A binder at this site had to satisfy two kinds of chemistry at once, because the target's helices present acidic side chains right beside aromatic and aliphatic ones. Carboxylates need polar partners when covered, whereas hydrophobic surfaces need a close fit. The target was a DUF86 domain-containing protein from a Candidatus Woesearchaeota archaeon, and the binder was an antibody Fv. All structures and changes in binding were computed, and none was checked by experiment.

Target sequence: MNRKNLRLIELFNRIEEHVSQAKELFSKDYKEDRIIFNALCMECFQAINSAIDLGEEILSIANIGIPITYRDIFNKLCDAGWISKEITKCISTLIYYRNVISHEYHKITFEELKDVVDKLDCLIDFLAV

Starting antibody: VH: EVQLQQSGAELVKPGASVKLSCTASGFTSTFTQTHWVKQRPEQGLEWIGRILLSSGRTKYDPKFQGKATITADTSSNSAYLQLSSLTSEDTAVYYCSRTASALTLKYWGQGTLVTVSA VL: DIQMTQSPSSLSASLGGKVTITCKASQDVLFLLAWYQHKPGKGPRLLIHYTSMLQPGIPSRFSGSGSGRDYSFSISNLEPEDIATYYCLQTLRSPTFGGGTKLEIK

Predicted complex (target, then binder):
Amino acid sequence: MNRKNLRLIELFNRIEEHVSQAKELFSKDYKEDRIIFNALCMECFQAINSAIDLGEEILSIANIGIPITYRDIFNKLCDAGWISKEITKCISTLIYYRNVISHEYHKITFEELKDVVDKLDCLIDFLAV
Amino acid sequence: EVQLQQSGAELVKPGASVKLSCTASGFTSTFTQTHWVKQRPEQGLEWIGRILLSSGRTKYDPKFQGKATITADTSSNSAYLQLSSLTSEDTAVYYCSRTASALTLKYWGQGTLVTVSA
Amino acid sequence: DIQMTQSPSSLSASLGGKVTITCKASQDVLFLLAWYQHKPGKGPRLLIHYTSMLQPGIPSRFSGSGSGRDYSFSISNLEPEDIATYYCLQTLRSPTFGGGTKLEIK
């Protein structure tokens, strides 16, 4: 197993683990517990980051091109037929939320965080598609 | 230990519908997927579709769109395959499988024979 | 969809011998290739996932290799219990099985 194969498998597992942890934390009292809230935000952030890393790795291995932005990664994958337009739009919204968490993570609203968690299944669909 | 138990054999008339079940024991994964696979007599394995148990989201092979409907009931740890408008082409053994990790169909049921006969 | 072309469709070999089965994908499947053993009356049995990773409890006489579009599966030191049909499966997108290889031991 070469280094590229091991990295792909690692990224698959990271995405699944972070999505799983985010959903577990979401089922707890995150609105009442700042520690749970911060952990939930971090798991969502890391799930999305791991998906970005996987997208970059696929672009590199498949020689599709060099992305300009994180969103461009998934646009290029969509144009090459790897993911649907629906999954691409969903991941694009997740990237927006990832940027909110990165820059003003204490300012993400409970409604926005719910929307993030609801959309995390798009990352699982990205793995399964 | 993980076990998948499928419902018993079905003998059905053309034009009818049938609903097959697959019940898991010994395993509780938040992100397990249930997949359904068809094998016609003397033929190979064909993937039908899958359901994400956490969200209920489904995906189907295009040739089974409109033929197959996959559902799940997390409270009973079960998944179902409904086949509609049955024809002789639907005579097959149907297998369920559950994932152990993202893309690994590790656990399999024993199969359910569906026979469509006038 | 990704098409998987498995060869040969059937094969006969002697006890103690070695066989090799191949699968060719219509496009790169990024090592997301598994091998299954299937016997009548039972569900398929996972032998190898991610091209070459043996499942726990599977003897080391089973092996897999490959990359890109081209994958191979081998059984050495054939035993009577190896009589079965073998399938490859890609899981990159909408899983697709190879056509299968029936193994008989003469």

Residues are numbered sequentially along each chain, not by an antibody scheme. Initially, the heavy chain faced the target's acidic E16, D121 and D125, while the light chain lay against its N-terminal helix and W82. Each design was built from the best design so far and compared with it.

## Light F31P

Light F31P, in CDR-L1, ranked worse and was dropped. The phenylalanine had rested against target N5, but with proline the complex could not be modelled confidently. Proline removes the aromatic surface and constrains the backbone, and either change could have been responsible.

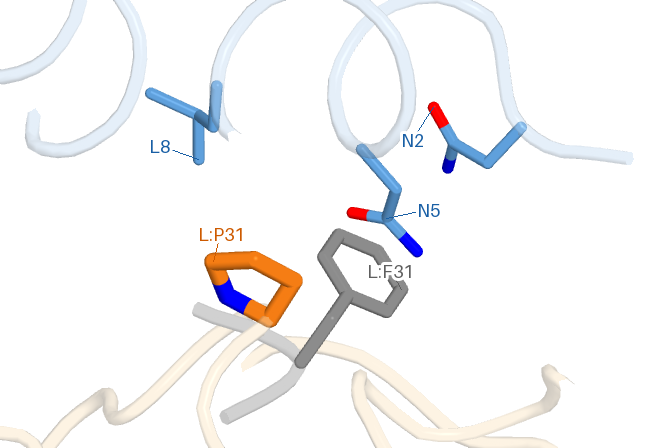
Light F31P is shown near target N2, N5 and L8, with the old side chain gray, the new one orange and target residues blue. Dashes in these pictures mark polar contacts in a single prediction; the description keeps to bonds found in a majority of the models.

## Heavy F31I

Heavy F31I, in CDR-H1, was predicted to be beneficial and was carried forward. Phenylalanine had lain across target V19, S20 and K23. Isoleucine kept K23 and met E16 and I124 instead of the other two, while heavy A102 lost its packing against E16. The branched side chain may have fitted beside the aliphatic I124 better than a flat ring could.

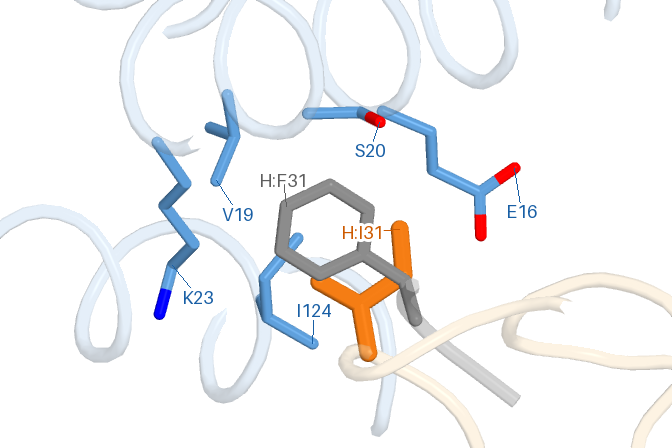
Heavy F31I is shown with target E16, V19, S20, K23 and I124.

## Heavy L52R

With heavy L52R in CDR-H2, the design ranked worse. Leucine had only grazed target D125, whereas arginine formed a salt bridge with it and pressed against D121 and I124. However, heavy S55 lost its packing against target D121. Heavy R50 and R57 already paired with D125, so another long cation may have added more crowding than attraction.

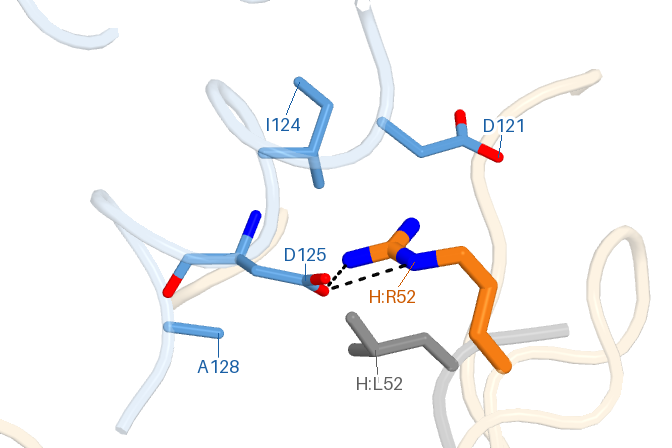
Heavy L52R is shown with target D121, I124, D125 and A128.

## Heavy A102P

Heavy A102P, in CDR-H3, was predicted to be neutral and was not kept. Alanine had made a backbone hydrogen bond to target E16 and touched L127. Proline, which has no amide hydrogen to donate, lay against target F12 and E16 instead, and light T91 reached target V129. The new packing plausibly offset what was lost.

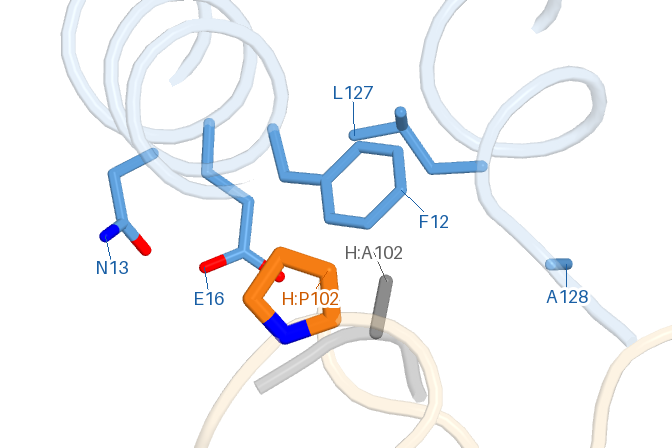
Heavy A102P is shown with target F12, E16 and L127.

## Heavy R50V

Heavy R50V, in CDR-H2, was predicted to be deleterious. Arginine's salt bridge with target D125 disappeared, and the short, nonpolar valine found no consistent partner. A new contact between light L30 and target I58 apparently did not compensate for the missing charge pair.

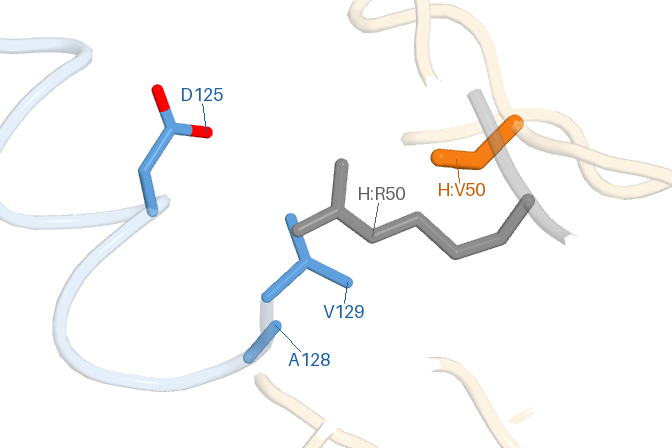
Heavy R50V is shown with target D125, A128 and V129.

## Heavy L52K and light Y50N

Together, heavy L52K and light Y50N ranked far worse. The heavy-chain leucine had skimmed target D125, and the CDR-L2 tyrosine had covered target I9 and F12. No reliable binding arrangement emerged for the variant. Losing an aromatic cover for hydrophobic residues was a plausible cost, but the two substitutions' effects could not be separated.

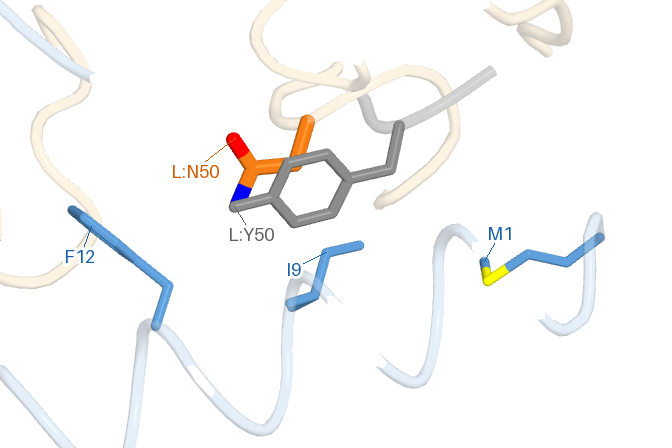
Light Y50N, one of the two substitutions, is shown with target M1, I9 and F12.

## Heavy L52P

Heavy L52P left the ranking about the same, so leucine stayed. Proline made the same marginal contact with target D125. Heavy S55 gained a backbone hydrogen bond to target D121, and heavy A102 met target A128, without any net predicted benefit. The position seemed to tolerate a compact side chain.

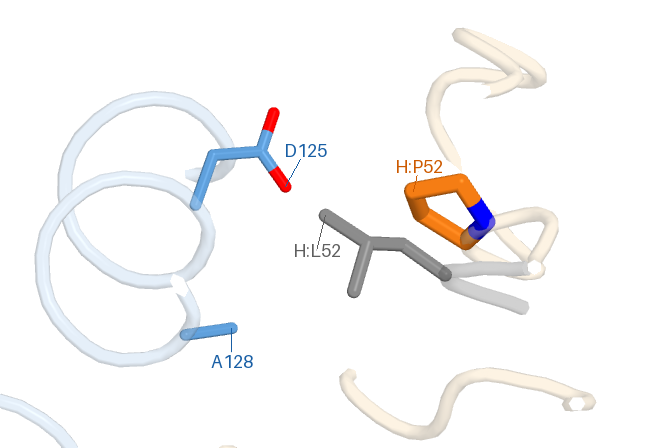
Heavy L52P is shown with target D125 and A128.

## Light Y50V

The design carrying light Y50V ranked worse. Valine still touched target I9 but no longer reached F12, which tyrosine had covered. Heavy L103 also lost target A128, although heavy L52 gained D121. Hydrophobicity alone seemed insufficient here, probably because spanning both target residues took a larger side chain.

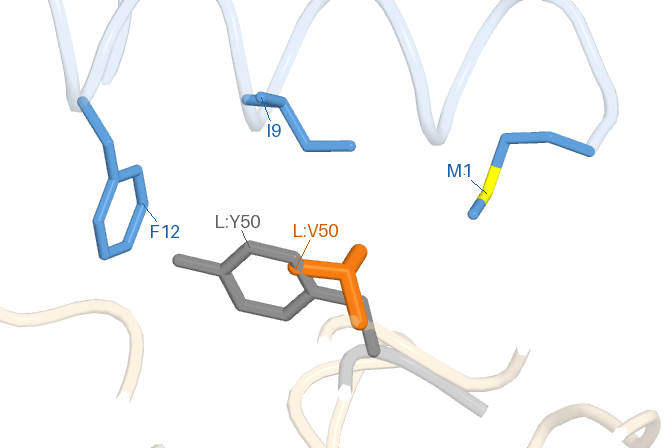
Light Y50V is shown with target I9 and F12.

## Light F31Y and light S52Y

Combining light F31Y with light S52Y was predicted to be strongly deleterious. In the best design so far, light F31 lay against target N5, L8 and I9, but tyrosine kept only N5. At light position 52, a faint contact with target M1 became equally faint ones with N2, N5 and L6.

Light Y50 and M53 gained contacts with the same helix, while heavy L103 lost target A128. The added bulk may have disturbed the fit, though neither substitution was tested alone.

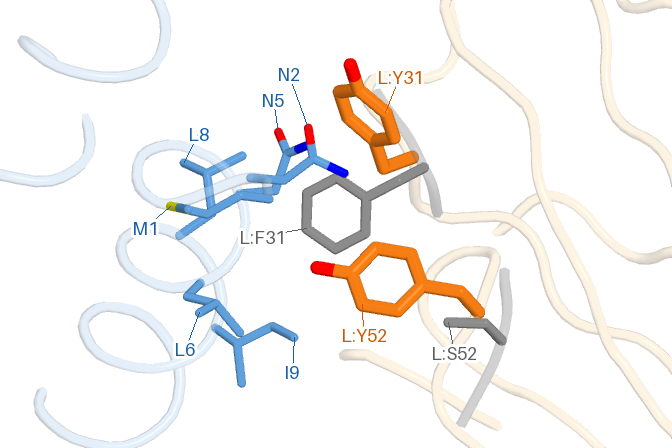
Light F31Y and light S52Y are shown with target M1, N2, N5, L6, L8 and I9.

## Light Y50D and light L92D

Light Y50D paired with light L92D ranked far worse. The tyrosine had sat against target I9 and F12, and the CDR-L3 leucine against target W82. With two aspartates, the modelled placement became uncertain. Burying carboxylates against hydrophobic surfaces is generally costly, which could explain the result without identifying which substitution mattered more.

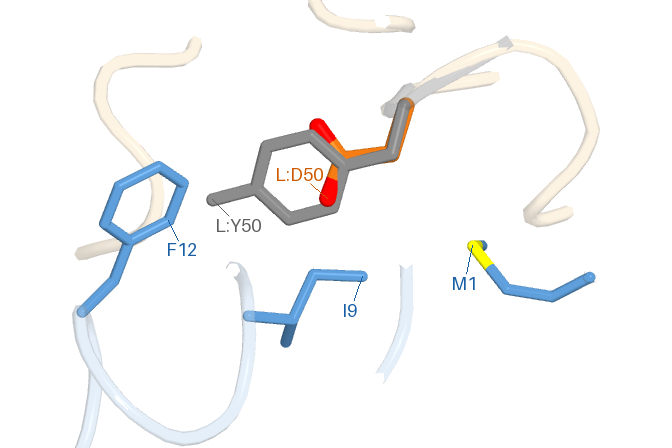
Light Y50D is shown near target I9 and F12, with the variant laid onto the earlier design's pose.

## Heavy R57K

Heavy R57K, in CDR-H2, was predicted to be deleterious despite preserving the charge. Arginine had formed a salt bridge with target D125, whereas lysine only brushed D121 and D125. Light R93 gained packing against target V129, but the reach and broad hydrogen-bonding edge of the lost guanidinium group apparently mattered more.

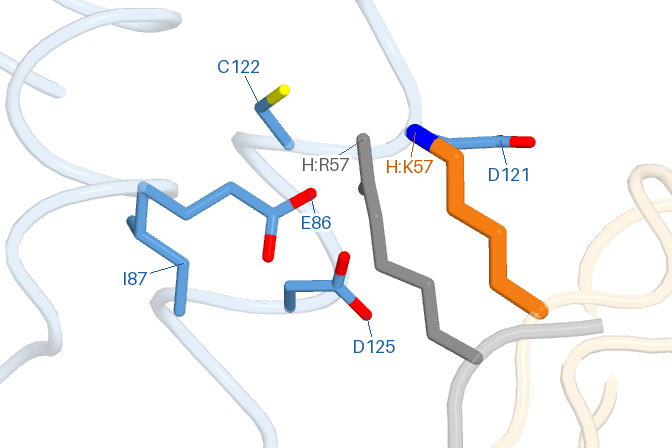
Heavy R57K is shown with target E86, D121 and D125.

## Light F31L

Light F31L ranked worse. Leucine retained target N5 but lost L8 and I9, even as light Y50 picked up N5 and light M53 picked up I9. Along with the proline and tyrosine designs, this suggested that phenylalanine's particular shape suited this stretch of helix.

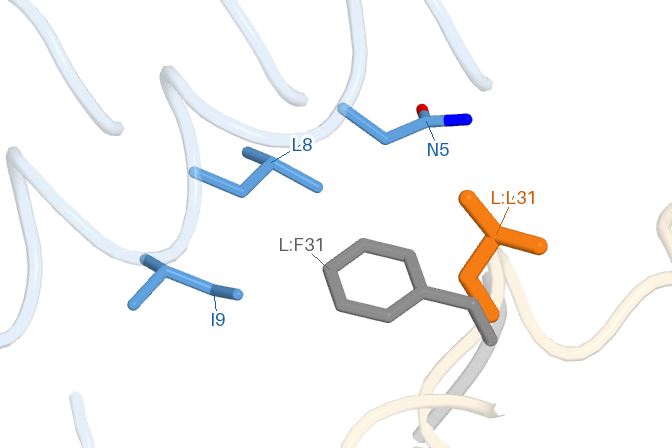
Light F31L is shown with target N5, L8 and I9.

## Heavy Q33H and heavy L103N

Heavy Q33H together with heavy L103N ranked better, and both were carried forward. In CDR-H1, glutamine had scarcely reached target A128, whereas histidine packed against I124 and hydrogen-bonded to D125. In CDR-H3, leucine's contacts with target F12 and A128 gave way to a hydrogen bond from asparagine to the backbone of target L127.

Heavy L52 also gained target D121, and light F31 gained target M1. Well-placed polar partners may have outweighed the lost hydrophobic contacts, but the credit belonged to the pair.

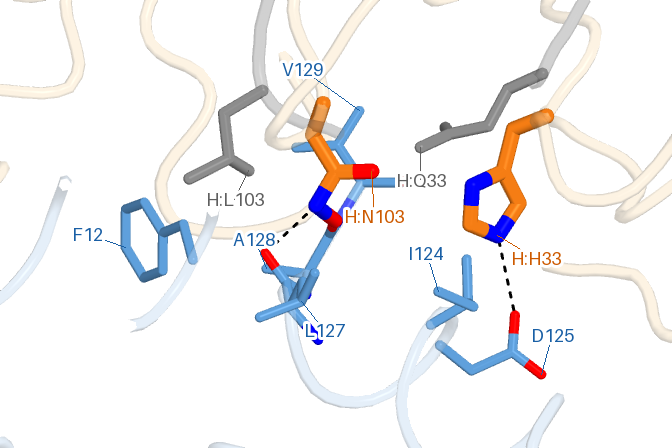
Heavy Q33H and heavy L103N are shown with target F12, I124, D125, L127 and A128.

## Heavy L52H

Heavy L52H was predicted to be strongly deleterious. Leucine now rested on target D121 and I124. Histidine kept D121 and hydrogen-bonded to D125, but lost I124. Elsewhere, heavy N103 gained target F12 and light F31 lost target M1. As with arginine, a bulkier side chain may have crowded this spot, although the contacts did not explain the size of the drop.

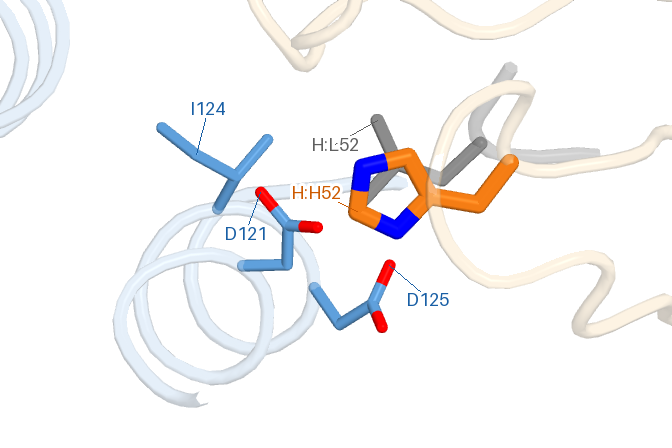
Heavy L52H is shown with target D121, I124 and D125.

## Heavy T32R

With heavy T32R in CDR-H1, the design ranked better and became the best design so far. Threonine had made no lasting contact, whereas arginine reached target E16 and formed a salt bridge. Unlike D125, this carboxylate had lacked a salt-bridge partner, which probably made the added charge useful.

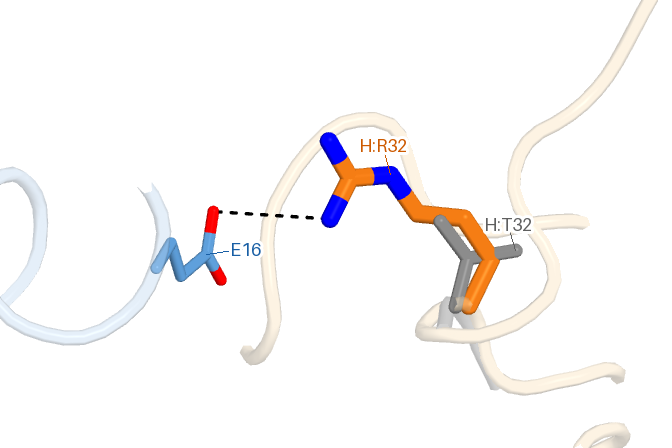
Heavy T32R is shown with target E16.

## Heavy L52N

Heavy L52N was predicted to be neutral and was not adopted. Asparagine exchanged leucine's packing on target D121 and I124 for hydrogen bonds to D121 and D125, plus packing on D125. Heavy I31 and H33 shifted their contacts, and heavy R32 lost its salt bridge with target E16. Gains and losses appeared to cancel.

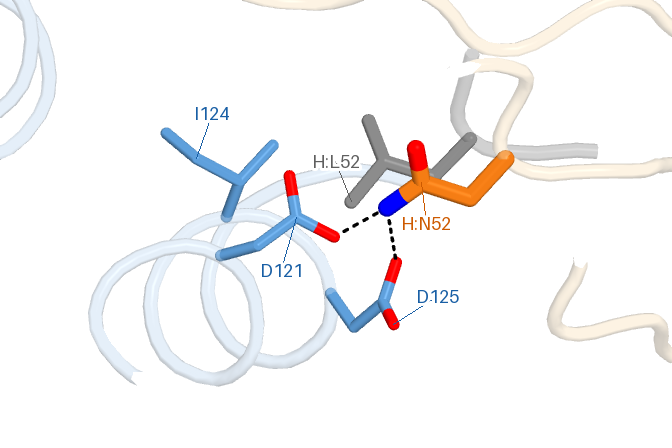
Heavy L52N is shown with target D121, I124 and D125.

## What the predictions favor

The best design overall carried heavy F31I, T32R, Q33H and L103N, with the light chain unchanged. It ranked far better than the starting antibody, and its interface was modelled with confidence.

Final antibody: VH: EVQLQQSGAELVKPGASVKLSCTASGFTSTIRHTHWVKQRPEQGLEWIGRILLSSGRTKYDPKFQGKATITADTSSNSAYLQLSSLTSEDTAVYYCSRTASANTLKYWGQGTLVTVSA VL: DIQMTQSPSSLSASLGGKVTITCKASQDVLFLLAWYQHKPGKGPRLLIHYTSMLQPGIPSRFSGSGSGRDYSFSISNLEPEDIATYYCLQTLRSPTFGGGTKLEIK

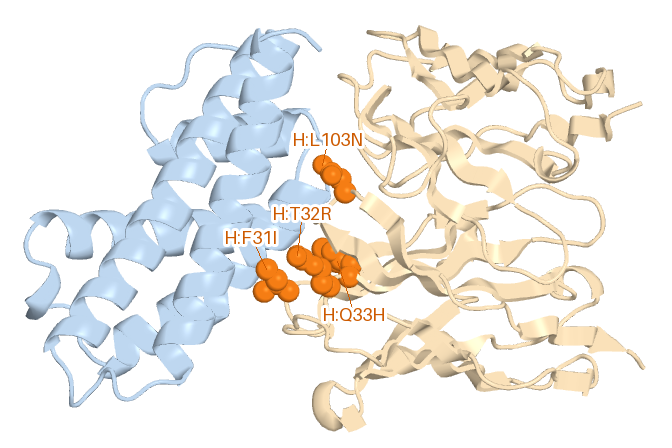
The final complex is shown with the target pale blue, the binder pale orange and the side chains that differ from the start as orange spheres.

On the heavy chain, the predictions favored arginine at 32 for target E16, and at 57 for target D125 and E86. Arginine was also preferred to valine at heavy 50, although in the final model it hydrogen-bonded to the backbone of target A128 instead of pairing with D125. Isoleucine suited heavy 31 beside target K23 and I124, and heavy H33 and N103 were favored as a pair. Heavy 52 accepted leucine, proline or asparagine, while the bulkier arginine and histidine fared worse despite making new polar contacts.

On the light chain, the predictions favored keeping F31 against the target's N-terminal helix and Y50 against target I9, with light L32 covering target F12 and light L30, L92 and R93 surrounding target W82. They argued against shrinking those aromatic side chains, placing acids against hydrophobic surfaces, substituting lysine for heavy R57, or crowding more bulk around target D125 from heavy position 52.